The starting design was a helical minibinder of 94 residues, set against a DUF4325 domain-containing protein from Alphaproteobacteria.

Target sequence: MTTSINIARDYTPYPGGRYPEDGKGNGTTFREKFLLPIIREGKTADVVLDGAAGYPSSFLDEAFAGLVRNEGFTPEQVLAAFHFVATQPGFGRFILLVEDFIRKASPEGARTRGH

Starting binder: MKDYQKELKKIFIDAYLKGKTKEEKQALAIKNFFAYALGFPDELFAAAEKLFDAVLKLIAKPDEKTKQEAIEELAGFPEMLEVLKAVIKVIEEN

Here is the predicted structure of the unmutated complex.
Amino acid sequence: MTTSINIARDYTPYPGGRYPEDGKGNGTTFREKFLLPIIREGKTADVVLDGAAGYPSSFLDEAFAGLVRNEGFTPEQVLAAFHFVATQPGFGRFILLVEDFIRKASPEGARTRGH
Amino acid sequence: MKDYQKELKKIFIDAYLKGKTKEEKQALAIKNFFAYALGFPDELFAAAEKLFDAVLKLIAKPDEKTKQEAIEELAGFPEMLEVLKAVIKVIEEN
């Protein structure tokens, strides 16, 4: 089953920061609300990047690589679950960045920082 | 100060002064940063993003710990640190 997540429409057109104290558009809140329900159920989603102003690296890293570091999924599981879609000029950069963050991530005390 | 530094400084200072809430300040910074910086070469964009992340954190929590962490993060990027210090001065004055 494939879901479509449009970050600008469904969450915010102004993503930024890692943690709730960094702001409302932070990556931790996005991960918990939109990504965990998908990947925990073994589902997949298209992640549409178009419509946002852009994607700070801290947001992308915390939202998606945080699935590896904080939740114990493998990079391969995360990349299989989420297919990034971007058509706006210059937005391909964000796909390259987020996929690189996922591939380079490793677990950080996943047992203590589980779900 | 180079032209891109002056423009980044203007973007962040305008966002801070024109936004009425933390959310408005951040949204203006995000909108105008990407409108300008998506045209940067990759190396410059990466450095500018470090500055941008630091500014967003400062808008969220402009305390001394956040200021010091931002300065340390940008220590290896003198041109971005110069912009950061100008932004911090405006935050402290307002």

Every structure and outcome here is a computational prediction, and none was measured in an assay.

The binder sat on its second and third helices. Helix 2 ran past the target's Y14 and placed F34 against target residues A53, G54, Y55, P56 and F94. Helix 3 formed a salt bridge with the target's R93 and hydrogen bonds with its S57 and S58. Each round made replacements in the parent, meaning the best binder so far.

## Round 1: F34W

F34W enlarged the binder ring lying against the target's A53–P56 loop and F94. The variant was predicted to bind more weakly and was dropped. Tryptophan reached the same residues, suggesting that its extra bulk fitted less comfortably.

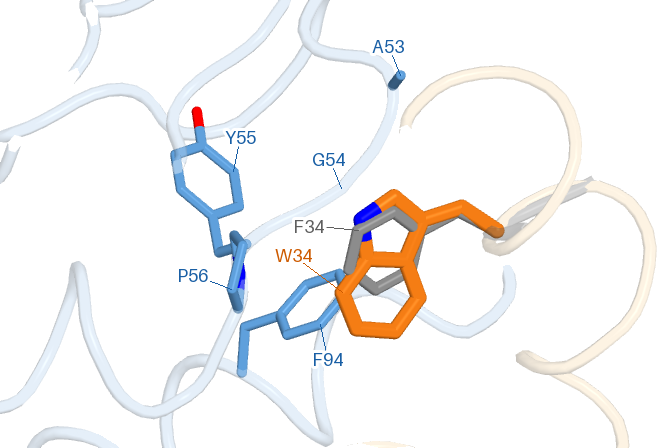
F34W beside target A53, G54, Y55, P56 and F94, with the old side chain gray, the new one orange and target residues blue. Here and below, any dashes link polar atoms that lie close in one sampled model; only those that persist from model to model count as bonds in the text.

## Round 2: E49D

On helix 3, E49 touched the target's P56 and hydrogen-bonded to both the backbone and side chain of its S57. E49D gave a better predicted binder and became the parent. Aspartate gave up P56 but kept both bonds, which a shorter, less flexible side chain may hold at lower cost.

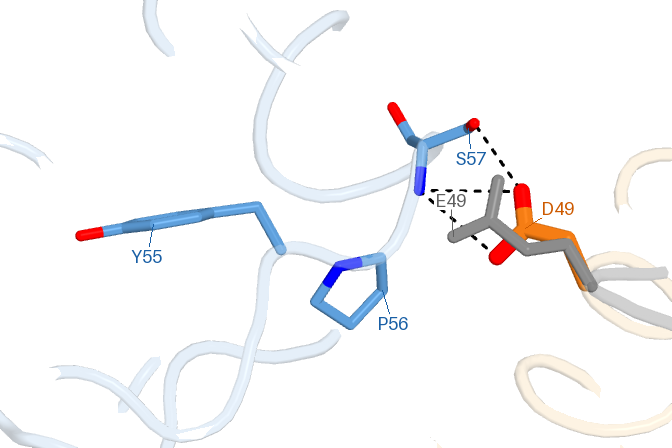
E49D with target Y55, P56 and S57.

## Round 3: A27Q/L56M

A27, on helix 2, rested against the target's Y14, while L56, on helix 3, met its G16. A27Q/L56M was expected to help, and both replacements were carried forward. Glutamine stayed on Y14, perhaps covering more of the ring, whereas methionine only grazed the target's D22. Neither can be credited alone.

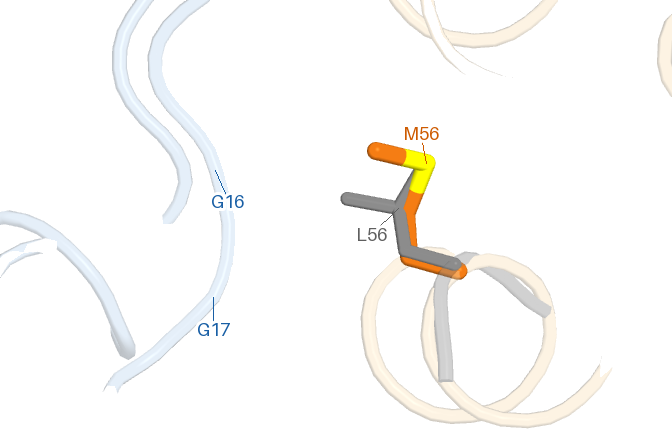
L56M with target G16 and G17.

## Round 4: E69K

E69K reversed a charge on helix 4, at a position without lasting target contact. Predicted binding was essentially unchanged, so the parent stayed. Lysine found no steady partner either, which probably explains the indifference.

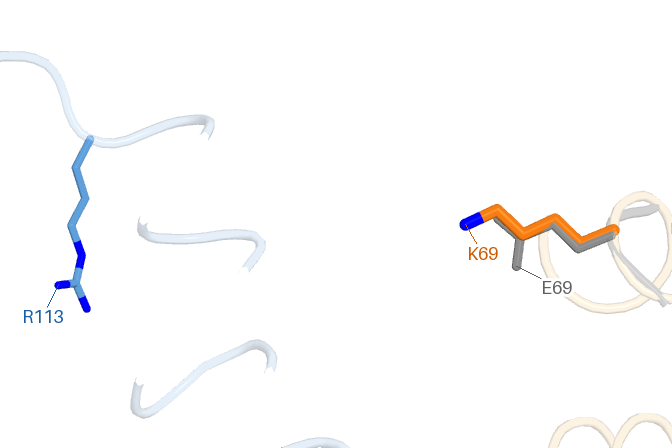
E69K with target R113.

## Round 5: Q27L/K57Y

Q27 lay on the target's Y14, and K57 on helix 3 brushed its D22. Q27L/K57Y made a poorer predicted binder and was set aside. Leucine kept Y14, tyrosine settled against D22, and the binder's D53 gained a hydrogen bond to the backbone of target S58. These contacts do not explain the decline, though losing a positive charge near acidic D22 might have contributed.

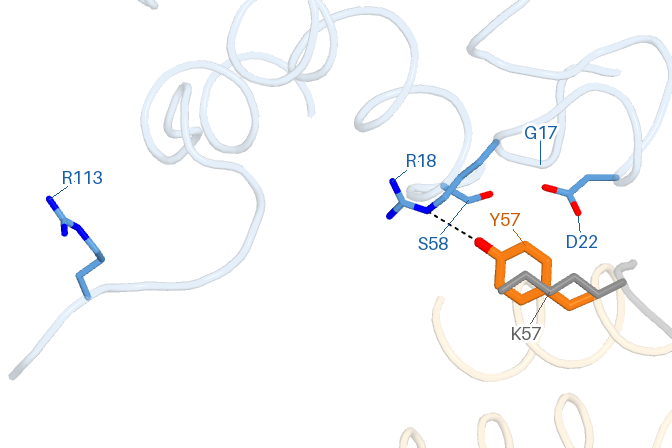
K57Y with target G17, R18, D22, S58 and R113.

## Round 6: F45M

F45M exchanged the helix 3 ring leaning on the target's R93 for a flexible, nonpolar chain. The prediction hardly moved, and F45 was retained. Methionine also lay against R93, so an aromatic ring seemed dispensable here.

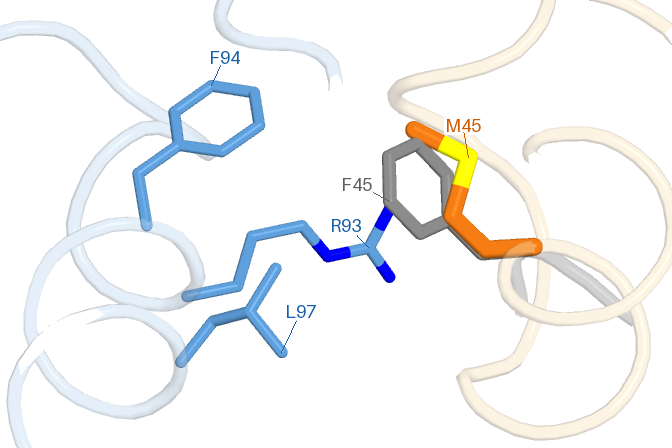
F45M with target R93, F94 and L97.

## Round 7: A37F/F52H

A37 on helix 2 scarcely reached the target's R93, while F52 on helix 3 pressed against its P56. A37F/F52H was expected to hurt and was not kept. Both contacts stayed much as before. Polar histidine may be a poor partner for proline's hydrocarbon ring, but the added bulk at position 37 could also be responsible.

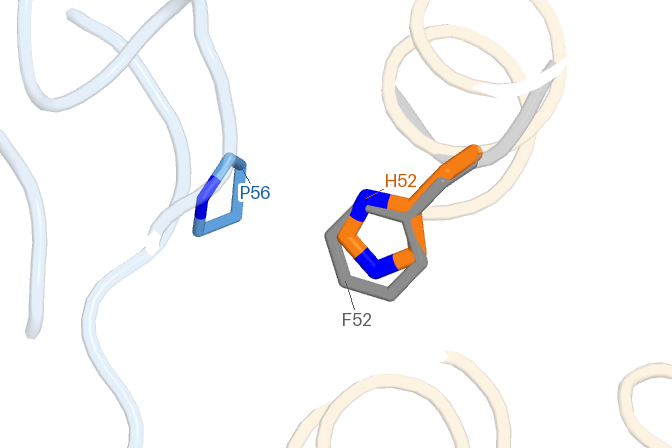
F52H with target P56.

## Round 8: I30Q/F34Y

I30Q/F34Y altered neighbors on helix 2, with I30 touching the target's Y14 and F34 its A53–P56 loop and F94. Predicted binding came out about level, leaving the parent in place. Tyrosine preserved the ring's contacts, and glutamine added target A53 plus hydrogen bonds to the backbones of P15 and G54. However, the binder's E23 lost target K24, and its Q26 and A60 lost target D22, possibly cancelling the gains.

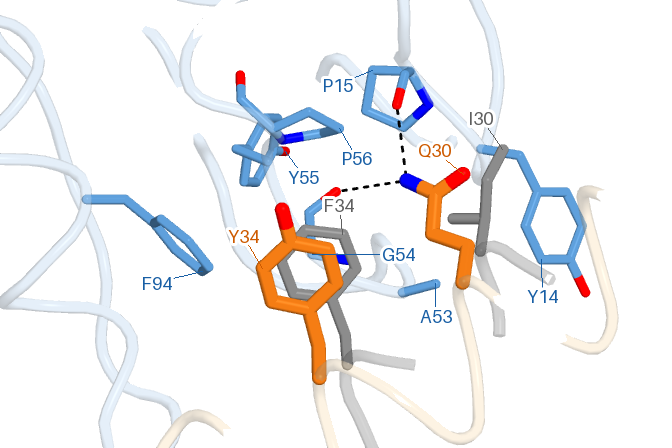
I30Q/F34Y with target Y14, P15, A53–P56 and F94.

## Round 9: I30M

I30M put a longer, unbranched side chain where isoleucine met the target's Y14. It was predicted to bind about as well as the parent and was not adopted. Methionine reached target P15 and A53 too, but the binder's E23, Q26 and A60 again lost their contacts. Extra reach here may come at the expense of the hold on target D22 and K24.

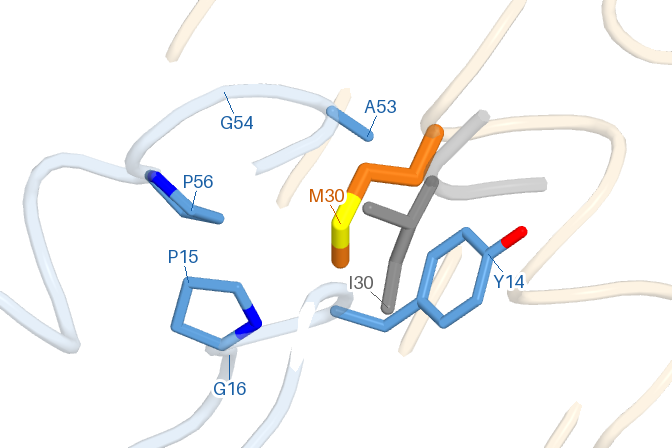
I30M with target Y14, P15, G16, A53, G54 and P56.

## Round 10: Q27F

Q27F swapped the amide resting on the target's Y14 for an aromatic ring. Binding was predicted to weaken, so glutamine remained. Phenylalanine still touched Y14, and the contacts offer no clear cause. Together with round 5, this hinted that a large hydrophobic residue suits the position less well than a polar one.

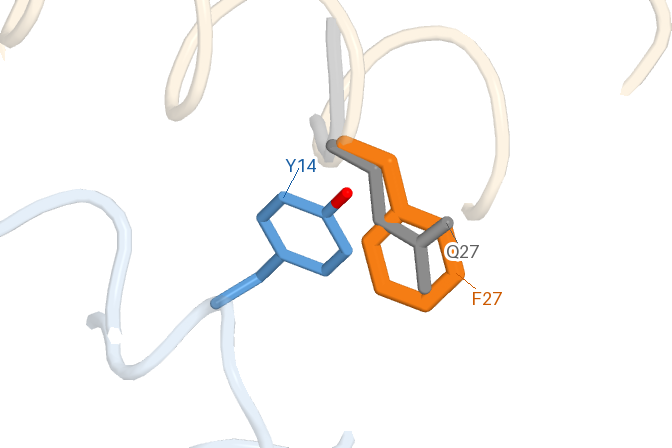
Q27F with target Y14.

## Round 11: I30L/F34Q

I30L/F34Q reshaped the side chain on the target's Y14 and replaced the ring on its A53–P56 loop and F94 with an amide. The result was a far poorer predicted binder, which was discarded. Glutamine lost target Y55 and P56, although leucine spread onto A53, G54 and P56, and the binder's L38 picked up target G90. Losing the ring's broad nonpolar face is a plausible cause, but leucine may have shared the blame.

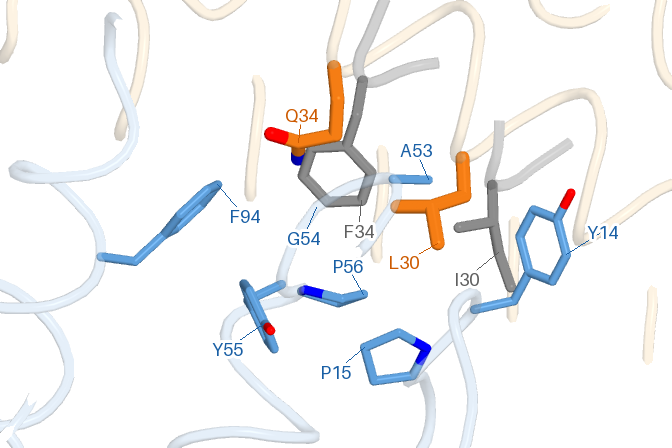
I30L/F34Q with target Y14, P15, A53–P56 and F94.

## Round 12: F34S/D49N

F34S/D49N removed that same ring and neutralized the aspartate bonded to the target's S57. This pair was predicted to bind more weakly and went no further. Serine reached only target A53 and G54, and asparagine kept the hydrogen bond to the S57 backbone but lost the one to its side chain. Elsewhere, the binder gained contacts with target G16 and L97, while its A60 left D22. Either thinner packing or the missing bond could account for the result.

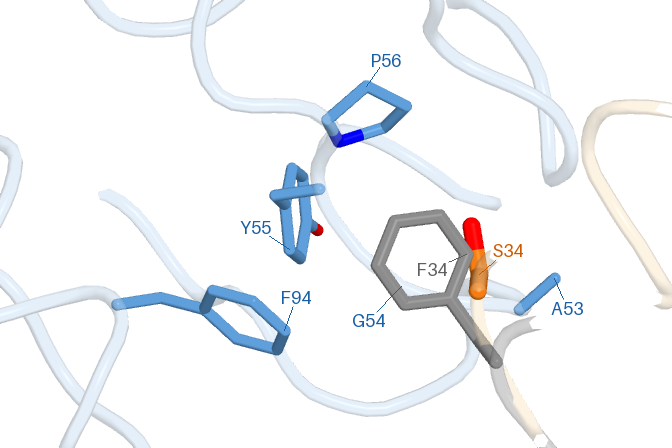
F34S with target A53, G54, Y55, P56 and F94.

## Round 13: P41S/A75S

P41, in the loop before helix 3, only skimmed the target's R93, and A75 on helix 4 had no stable target contact. P41S/A75S was expected to be neutral, and the parent stood. Neither serine added a contact, consistent with both positions being peripheral.

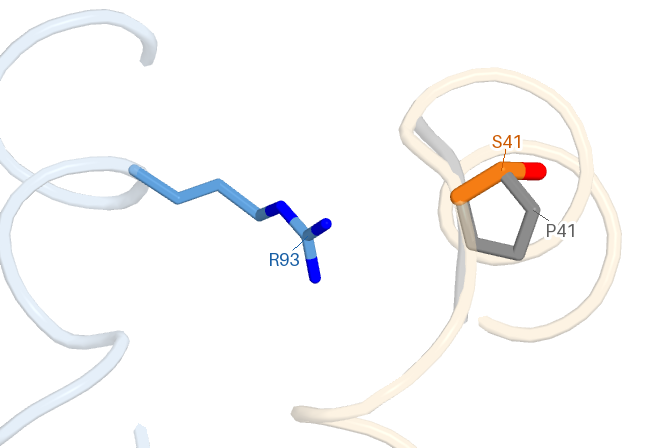
P41S with target R93.

## Round 14: F45H

F45H placed a smaller, polar ring where phenylalanine supported the target's R93. It was expected to hurt badly and was rejected. Histidine touched R93 and even hydrogen-bonded to it, but the backbones of binder L38 and F40 lost their bonds to that arginine. The binder's D49 also lost its bond to the target's S57 backbone. Since methionine was tolerated, a nonpolar neighbor may keep R93 positioned for the binder's backbone, while a polar one competes for it.

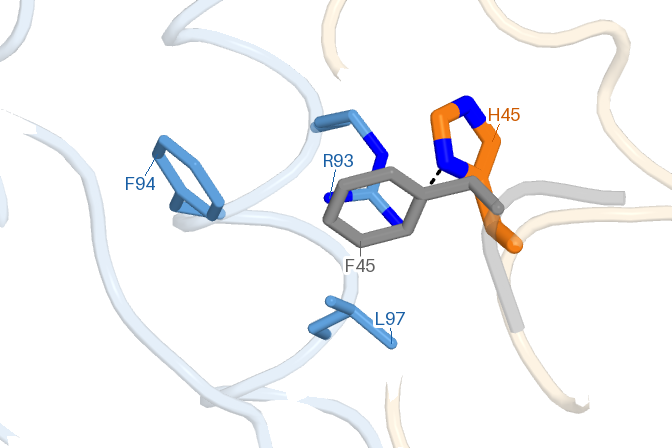
F45H with target R93, F94 and L97.

## Round 15: F52L

F52L traded the ring against the target's P56 for a smaller aliphatic side chain. The variant was predicted to bind more tightly and became the parent. Leucine held on to P56, and the binder's M56 now nestled against target G16. Trimming bulk while staying hydrophobic may have let helix 3 seat better.

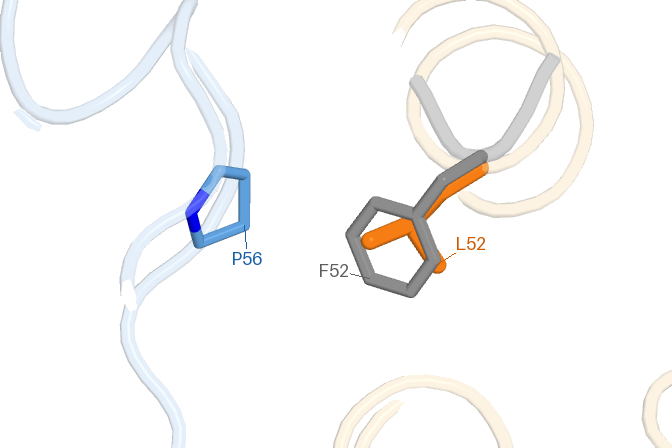
F52L with target P56.

## Round 16: Q27E/A60L

Q27 contacted the target's Y14, and A60 on helix 3 sat against its D22. Q27E/A60L left predicted binding about the same and was not carried forward. Both new side chains kept those partners. Tolerance of glutamate fitted a polar preference at position 27, though the paired replacements could have masked each other.

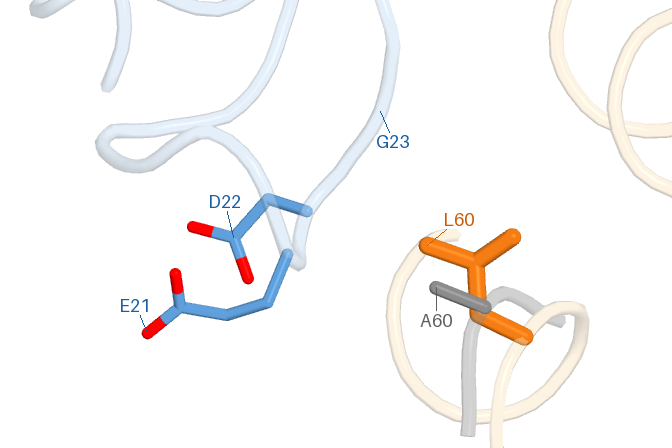
A60L with target E21, D22 and G23.

## The best design and what the target wants

The best design was the parent from round 15, carrying A27Q/E49D/F52L/L56M. It was a far better predicted binder than the start, with a confidently modelled interface.

Final binder: MKDYQKELKKIFIDAYLKGKTKEEKQQLAIKNFFAYALGFPDELFAAADKLLDAVMKLIAKPDEKTKQEAIEELAGFPEMLEVLKAVIKVIEEN

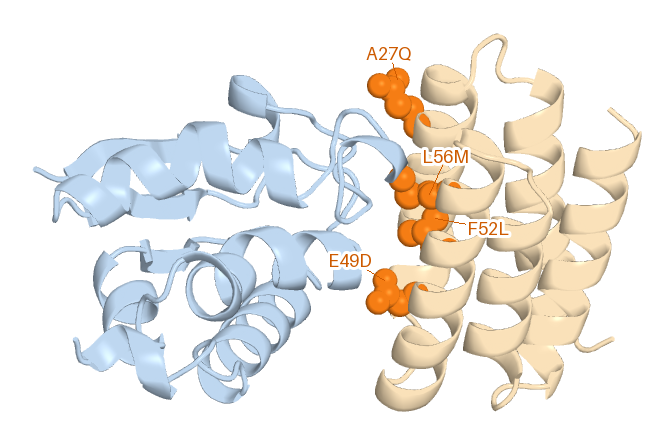
The final complex, with the target pale blue, the binder pale orange and side chains that differ from the start as orange spheres.

On helix 2, the predictions favor a phenylalanine-sized ring at binder position 34 to cover the target's A53–P56 loop and F94. Tyrosine was tolerated in a pair, whereas tryptophan and the pairs containing glutamine or serine there fared worse. Beside target Y14, they favor a polar residue at position 27 over a large hydrophobic one, and isoleucine suffices at 30.

On helix 3, they favor aspartate at 49 for target S57 and leucine at 52 for target P56. Methionine at 56 meets target G16, though its own contribution was never isolated. Position 45 is best kept nonpolar, next to a target R93 held by the binder's D42 and the backbones of L38 and F40.

The main things to avoid are excess bulk at 34 and 52, loss of the ring at 34, and a competing hydrogen bond partner at 45. Replacements away from the interface made little predicted difference, and new contacts brought no advantage when they displaced existing ones.